# Nanobody variants against a YCII-related domain-containing protein

The target, a YCII-related domain-containing protein: MFVMIYTQGPAWQTVKTVAELPFYREHSKYMRQVFETGQLLMGGPFLDNQGAIAILDVEDEAQARKIVAHDPFVQARVVEPHLHPWHAYFNQYQARTTPSGS

The starting nanobody, numbered sequentially along its chain: EVQLVESGGGLVQPGGSLTLSCAASGFTFSDYNMAWYRQAPGKKRELVAFINSDGAILYMDSVKGRFTISRDNAKNSVYLQMNSLRAEDTAVYYCAAGHVDELDESWGQGTLVTVSS

Computed backbone of the complex, before any changes:
Amino acid sequence: MFVMIYTQGPAWQTVKTVAELPFYREHSKYMRQVFETGQLLMGGPFLDNQGAIAILDVEDEAQARKIVAHDPFVQARVVEPHLHPWHAYFNQYQARTTPSGS
Amino acid sequence: EVQLVESGGGLVQPGGSLTLSCAASGFTFSDYNMAWYRQAPGKKRELVAFINSDGAILYMDSVKGRFTISRDNAKNSVYLQMNSLRAEDTAVYYCAAGHVDELDESWGQGTLVTVSS
Repeated sequence: MFVMIYTQGPAWQTVKTVAELPFYREHSKYMRQVFETGQLLMGGPFLDNQGAIAILDVEDEAQARKIVAHDPFVQARVVEPHLHPWHAYFNQYQARTTPSGS
Repeated sequence: EVQLVESGGGLVQPGGSLTLSCAASGFTFSDYNMAWYRQAPGKKRELVAFINSDGAILYMDSVKGRFTISRDNAKNSVYLQMNSLRAEDTAVYYCAAGHVDELDESWGQGTLVTVSS
């Protein structure tokens, strides 16, 4: 799995809510599509408006990088993406690829 | 492999206009998002304007209403029309390109714009 952390990018504008950022509608639609394919396990904005986190359930880094590169917020540089390979060592949620029966 | 060459920089008076051009080669231009950045002496490089592969545009507030970004995919070129120039617009202007499937950016060498009376 991969963790993606978004921080404010050079196109980030001072706004009251993240919904006011440029390309928000396109970004929201894109992330919903990724979620519906099962490749996004969970994600959302930080409540302090400093960025967002997403947990990606994909096979390899090339697929994770492609998902991140296709995000309208990343393309327009509204956010800076920070992608890391990640292991959910402490996890009370069941990932789709995690065996059931624990 | 991506090559970007900026041109059109120079000296202009406050309130004047200037058009920057960026010629791209060595790739399929229509698959790239394009941007203009600028860097004033002693300052960090900052985004000025962005245009995606589909033609959607973003301007930073400091240039909105004064600058116009455009692209011509047939000529592999991106342009920045700068109007109502101010002393604070003085900077080296850089063209940047990013493939829609990749995170990395390619940069040109920059072209100097000086706005002074």

All structures and binding effects described here were predicted by computation, not measured in a laboratory.

## Hydrophobic contacts in CDR3 and CDR2

The first design, p.Leu103Ile, changed a CDR3 leucine that rested against target Val68 and Ala69. Interaction with the target was predicted to be essentially unaffected, so the starting nanobody remained the reference, the best design so far. Isoleucine kept those contacts, reached target Pro81 and made a backbone hydrogen bond to target Arg77. Either branched hydrophobic side chain seemed to fit.

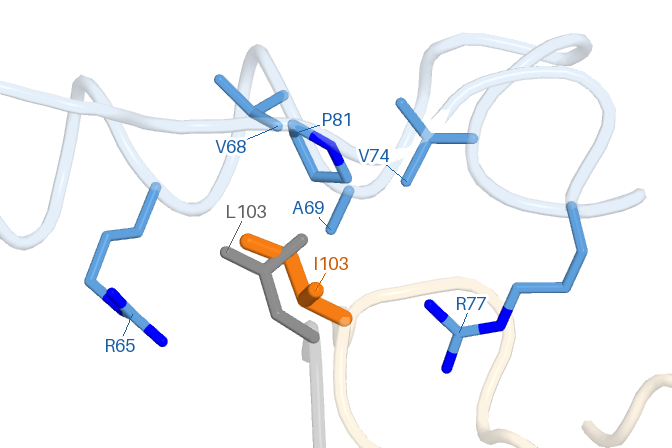
The p.Leu103Ile site, with the old side chain gray, the new one orange and target residues, including Val68, Ala69, Arg77 and Pro81, blue. Each close-up shows one of several predicted models, with close polar atoms joined by dashes; the description keeps to bonds found in a majority of the models.

Next, p.Leu103Gly removed the side chain that met target Val68 and Ala69. The takeaway was that predicted binding deteriorated, and leucine stayed. The complex could not be modelled reliably, but glycine probably gave up hydrophobic contact and loosened the loop.

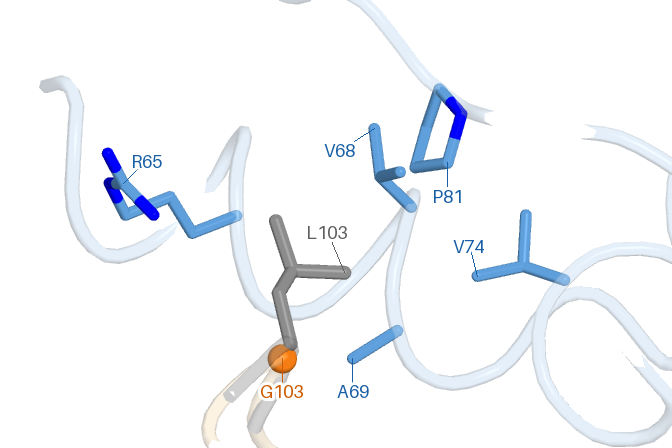
The p.Leu103Gly variant laid onto the reference pose, near target Val68, Ala69 and Pro81.

In CDR2, p.Phe50Tyr added a hydroxyl to a ring lying against target Phe23, Gln75 and Ala76. In the model, this looked like neither a better nor a worse binder than the reference, and it was not kept. Tyrosine touched the same residues, its hydroxyl apparently adding little.

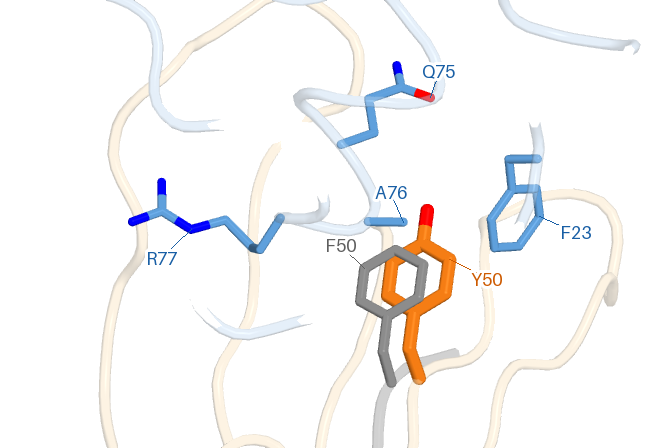
The p.Phe50Tyr site with target Phe23, Gln75, Ala76 and Arg77.

## The acidic stretch of CDR3

The mutation p.Asp104Glu lengthened an acidic side chain that had no lasting contact with the target. Interaction was predicted to be favoured, and this design became the reference. Glu104 formed a salt bridge with Arg65, on a target helix. The charge was unchanged, so the likely benefit was reach: an extra methylene brought the carboxylate within range of the arginine.

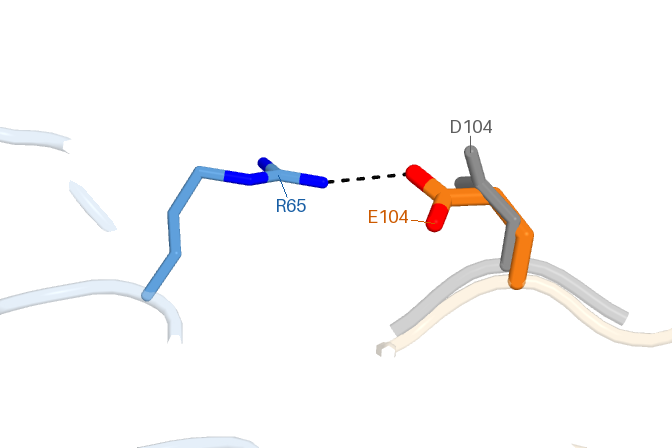
The p.Asp104Glu site with target Arg65.

With p.Asp101Phe, an aromatic ring replaced an aspartate that hydrogen-bonded to target His70. Here, computed binding deteriorated sharply, and the mutation was dropped. No trustworthy bound arrangement emerged, although a phenylalanine side chain could not have supplied the original hydrogen bond.

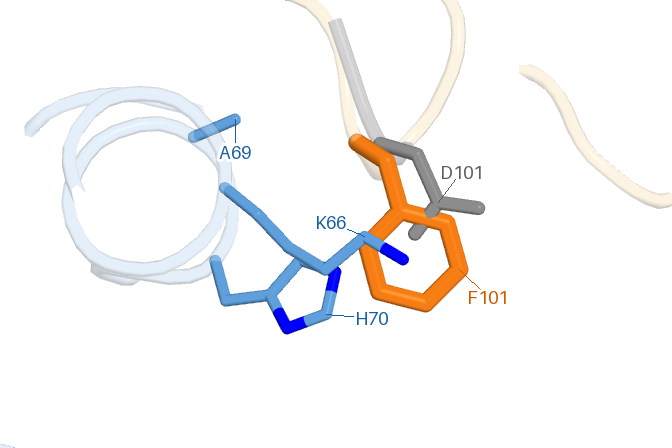
The p.Asp101Phe variant laid onto the reference pose, near target Lys66, Ala69 and His70.

The design p.Asp101Ile exchanged the same partner of target His70 for an aliphatic residue. It looked like a far worse binder than the reference in the predictions, so Asp101 stayed. Its placement on the target was also uncertain. Similar results from differently shaped hydrophobic residues suggested that the missing polar interaction mattered.

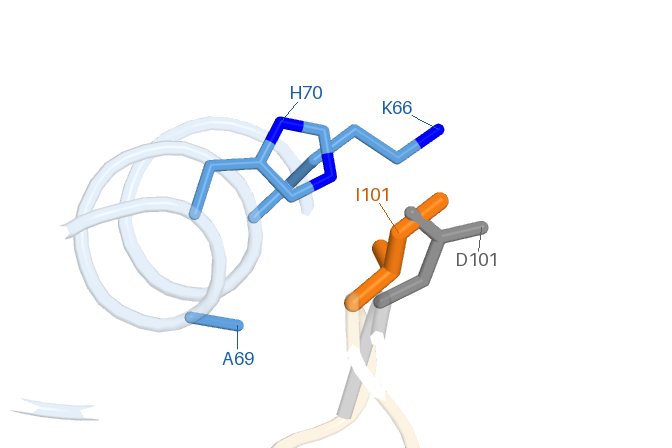
The p.Asp101Ile variant laid onto the reference pose, near target Lys66, Ala69 and His70.

Further along the loop, p.Glu105Gln neutralised a glutamate that lay against target Arg77 and formed a salt bridge with it. Under this variant, interaction was expected to be favoured, and it became the reference, carrying Glu104 along. Glutamine stayed against Arg77 and hydrogen-bonded to it. A neutral amide evidently could stand in for the charge, though the contacts alone did not explain the gain.

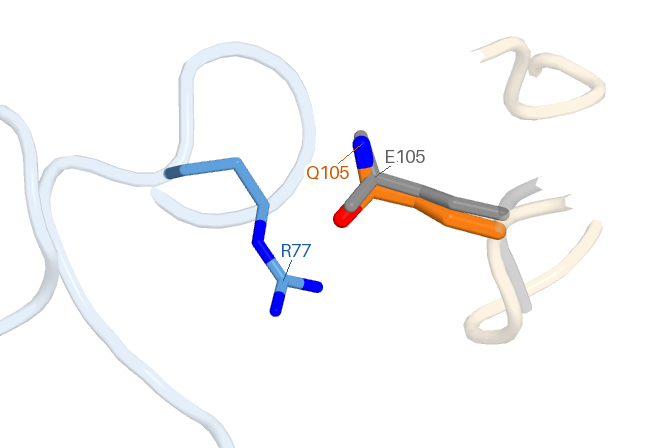
The p.Glu105Gln site with target Arg77.

## CDR2 and the margins of the interface

In CDR2, p.Asn52Arg put a long, positive side chain in place of an asparagine with no consistent target partner. The upshot was that predicted binding improved, and Arg52 joined Glu104 and Gln105 in the reference. The arginine formed a salt bridge with Glu26, on a target helix. This pairing presumably outweighed the accompanying loss of a backbone hydrogen bond between binder Val100 and target Gln75.

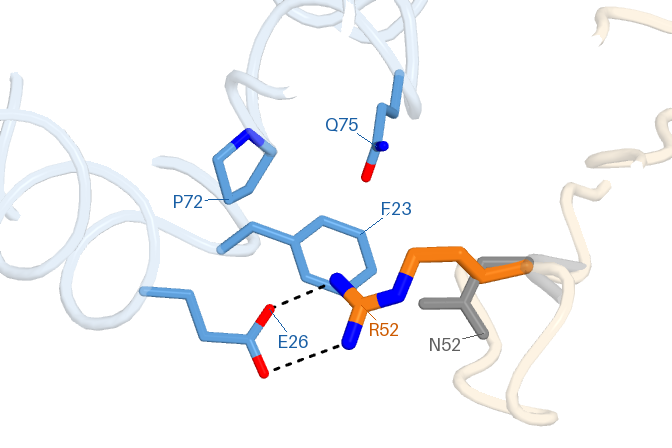
The p.Asn52Arg site with target Phe23, Glu26, Pro72 and Gln75.

Nearby, p.Ala56Lys placed a positive charge where alanine touched target Phe23. The modelled variant looked no stronger or weaker a binder than the reference, which stood. Lysine kept the Phe23 contact and added a salt bridge to target Glu26. With binder Arg52 already paired to that glutamate, another partner may have had little to offer.

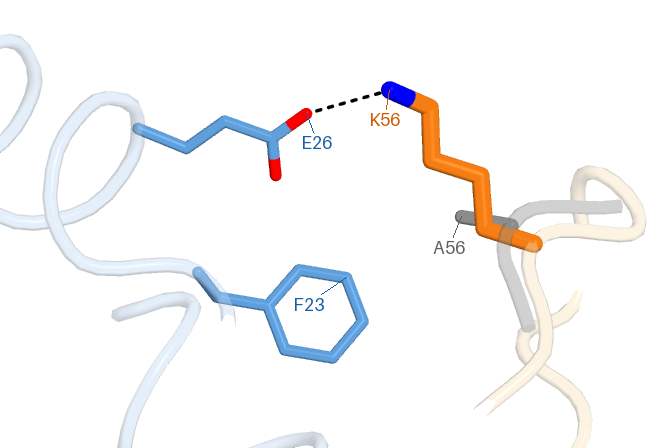
The p.Ala56Lys site with target Phe23 and Glu26.

The CDR3 mutation p.Glu102Met swapped an acid that only grazed target Ala69 for a flexible hydrophobic residue. Predicted binding held steady, and glutamate was retained. Methionine likewise only brushed Ala69, probably too lightly for the different chemistry to count.

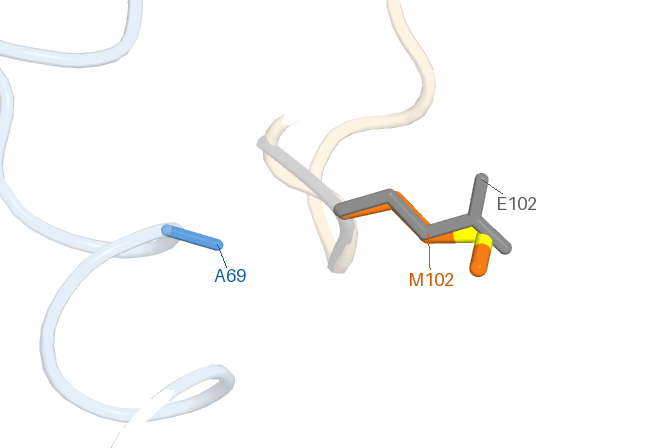
The p.Glu102Met site with target Ala69.

Back in CDR2, p.Ser53Val replaced a serine that made no persistent contact with the target. Computationally, this looked like neither a better nor a worse binder, and the reference was unchanged. Valine found no partner either, consistent with a position outside the contact area.

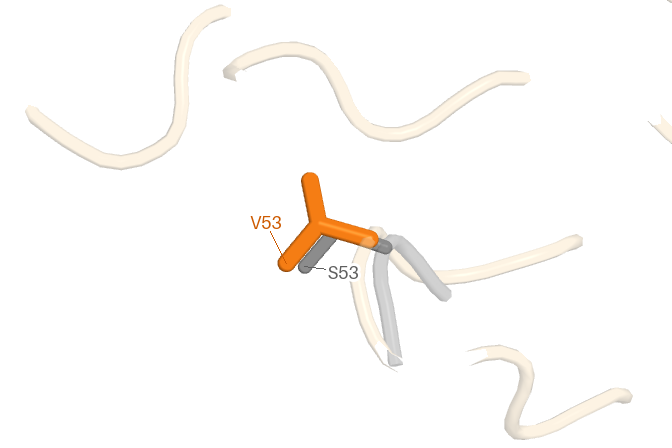
The p.Ser53Val site, with no target residue close enough to be drawn.

## CDR3 opposite target His70 and Arg77

The mutation p.Asp101Phe was then made in the updated reference, where the aspartate still hydrogen-bonded to target His70. Interaction was predicted to be strongly disfavoured, and Asp101 remained. This time the complex could be modelled, and the ring leaned on His70 without the hydrogen bond. Simple contact with the histidine appeared to be a poor substitute for a polar interaction.

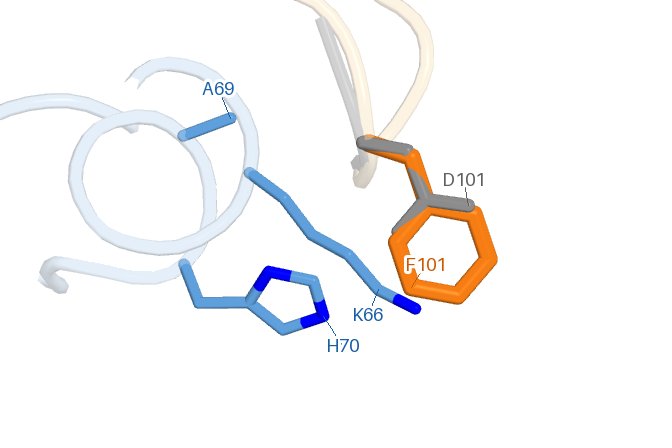
The p.Asp101Phe site with target Lys66, Ala69 and His70.

With p.Gln105Tyr, a ring replaced the glutamine, which in this reference lay against target Arg77 without its earlier hydrogen bond. The result was that modelled binding deteriorated, so glutamine stayed. Tyrosine still touched Arg77 and added a hydrogen bond to the backbone of target Gln75. These contacts did not account for the decline, though the rigid ring may have fitted less comfortably.

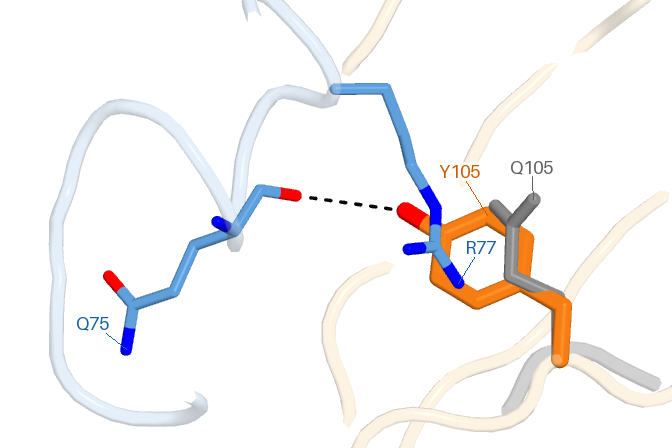
The p.Gln105Tyr site with target Gln75 and Arg77.

The design p.Gln105Glu returned the same neighbour of target Arg77 to its starting identity. It looked about as good a binder as the reference in the predictions, and Gln105 was kept. Glutamate maintained the contact and restored the salt bridge. Glutamine's earlier advantage therefore seemed either modest or dependent on the rest of the binder, which now included Arg52.

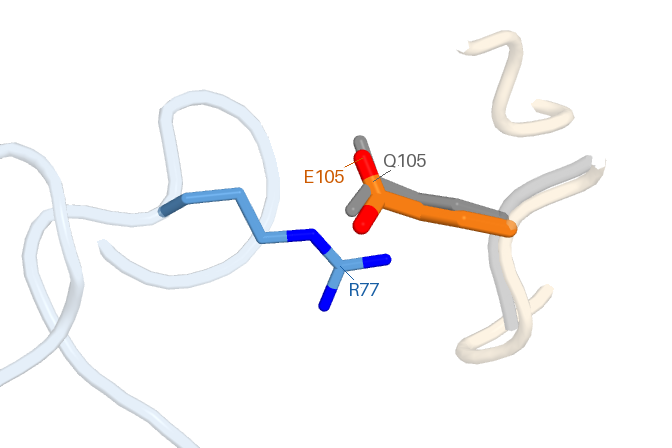
The p.Gln105Glu site with target Arg77.

## The surface around target Phe23 and Gln75

In CDR2, p.Phe50Arg substituted a positive side chain for the ring touching target Phe23, Gln75 and Ala76. Under this variant, interaction was computed to be heavily disfavoured, and it was set aside. Arginine hydrogen-bonded to the Gln75 backbone and touched Ala76, but left Phe23 and pressed against target Arg77. Repulsion between the arginines was the likely cost. New hydrogen bonds from binder Asn33 and the Val100 backbone to target Gln75 did not make up for it, nor did contact between binder Leu58 and target Ala11.

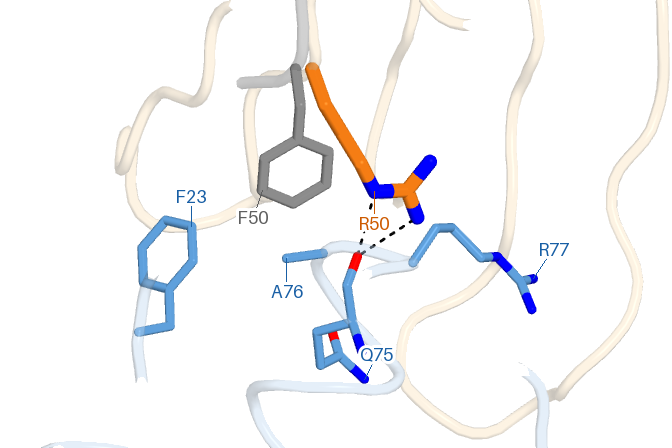
The p.Phe50Arg site with target Phe23, Gln75, Ala76 and Arg77.

Also in CDR2, p.Leu58Tyr enlarged a residue nestled against Pro22 and Phe23 in a target loop. The takeaway was a steep fall in predicted binding, and leucine was retained. Tyrosine touched target Phe23 and Glu26 but not Pro22. Binder Arg52 lost its salt bridge, and framework residues Tyr37 and Leu47 came away from target Pro10. The larger ring seemed to shift the whole interface, at a cost not recovered by new hydrogen bonds from binder Tyr37 to the target Ala76 backbone and from the binder Glu104 backbone to target Arg77.

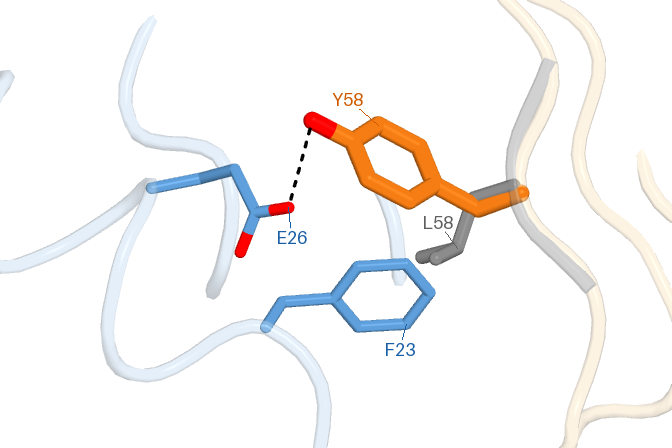
The p.Leu58Tyr site with target Phe23 and Glu26, the reference binder laid onto the variant's pose.

In CDR3, p.Val100Ile slightly extended a residue that only skimmed target Ala69, His70 and Gln75. The modelled variant looked like neither a better nor a worse binder than the reference, and it was not adopted. Isoleucine's contacts were just as faint, suggesting that the added carbon found no pocket to fill.

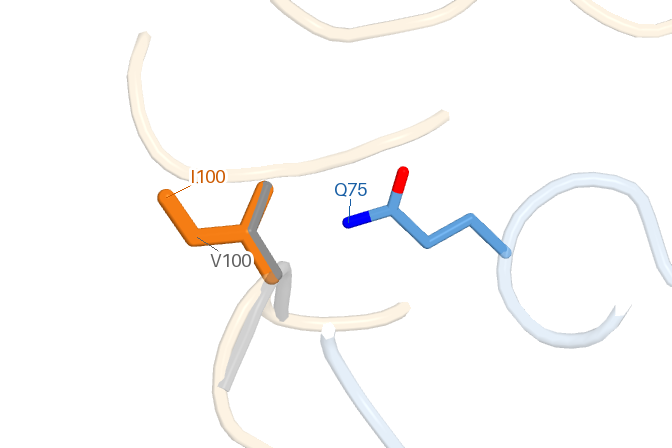
The p.Val100Ile site with target Gln75.

The mutation p.Phe50Asn put a small, neutral amide in place of the CDR2 ring that met target Phe23, Gln75 and Ala76. Interaction was predicted to be largely unaffected, and Phe50 stayed. Asparagine touched only Ala76 and hydrogen-bonded to its backbone, while binder Asn33 and the Val100 backbone gained hydrogen bonds to target Gln75. These bonds may have offset the missing ring, which suggested that arginine's difficulty here came from its charge or length.

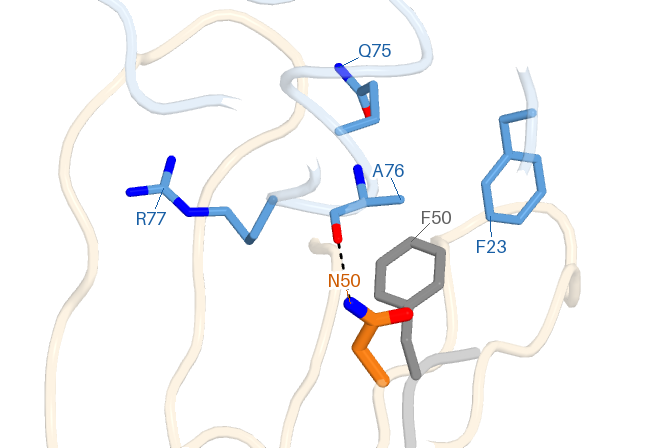
The p.Phe50Asn site with target Phe23, Gln75, Ala76 and Arg77.

## The interface as a whole

The best design overall was p.Asn52Arg/p.Asp104Glu/p.Glu105Gln. It was predicted to bind far better than the starting nanobody, with moderate confidence in the modelled interface.

Its sequence: EVQLVESGGGLVQPGGSLTLSCAASGFTFSDYNMAWYRQAPGKKRELVAFIRSDGAILYMDSVKGRFTISRDNAKNSVYLQMNSLRAEDTAVYYCAAGHVDELEQSWGQGTLVTVSS

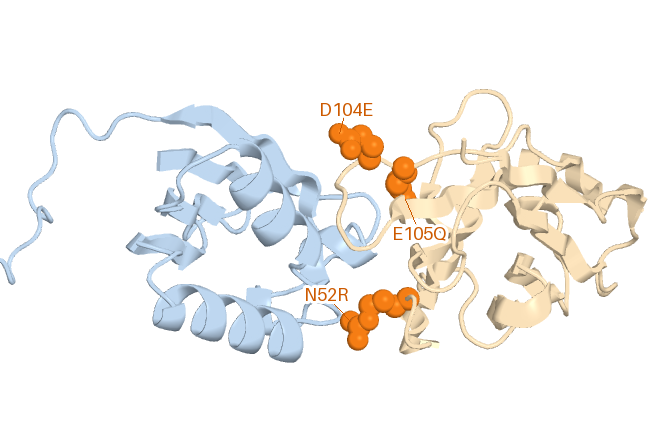
The whole final complex, with the target pale blue, the binder pale orange and the side chains changed by p.Asn52Arg/p.Asp104Glu/p.Glu105Gln as orange spheres.

The predictions favoured a binder with hydrophobic contacts supported by well-placed polar ones. Framework residues Tyr37, Leu47 and Met60, which were never varied, covered target Pro10 and Ala11. Binder Phe50, Ala56 and Leu58 gathered around target Phe23, and position 103 did best with leucine or isoleucine against target Val68 and Ala69. Position 50 accepted phenylalanine, tyrosine or asparagine.

Among the polar contacts, the predictions favoured aspartate at 101 for target His70, glutamate at 104 to reach target Arg65, and arginine at 52 for target Glu26. Glutamine or glutamate at 105 suited target Arg77. The mutations tried at binder positions 53, 56, 100 and 102 made little difference.

The changes to avoid, according to the models, were above all hydrophobic residues at 101, arginine at 50 beside target Arg77 and tyrosine at 58, followed by glycine at 103 and tyrosine at 105. Added contacts did not guarantee better predicted binding, and the most readily explained gains came from giving an unengaged binder position the length and charge to reach an opposite charge on the target.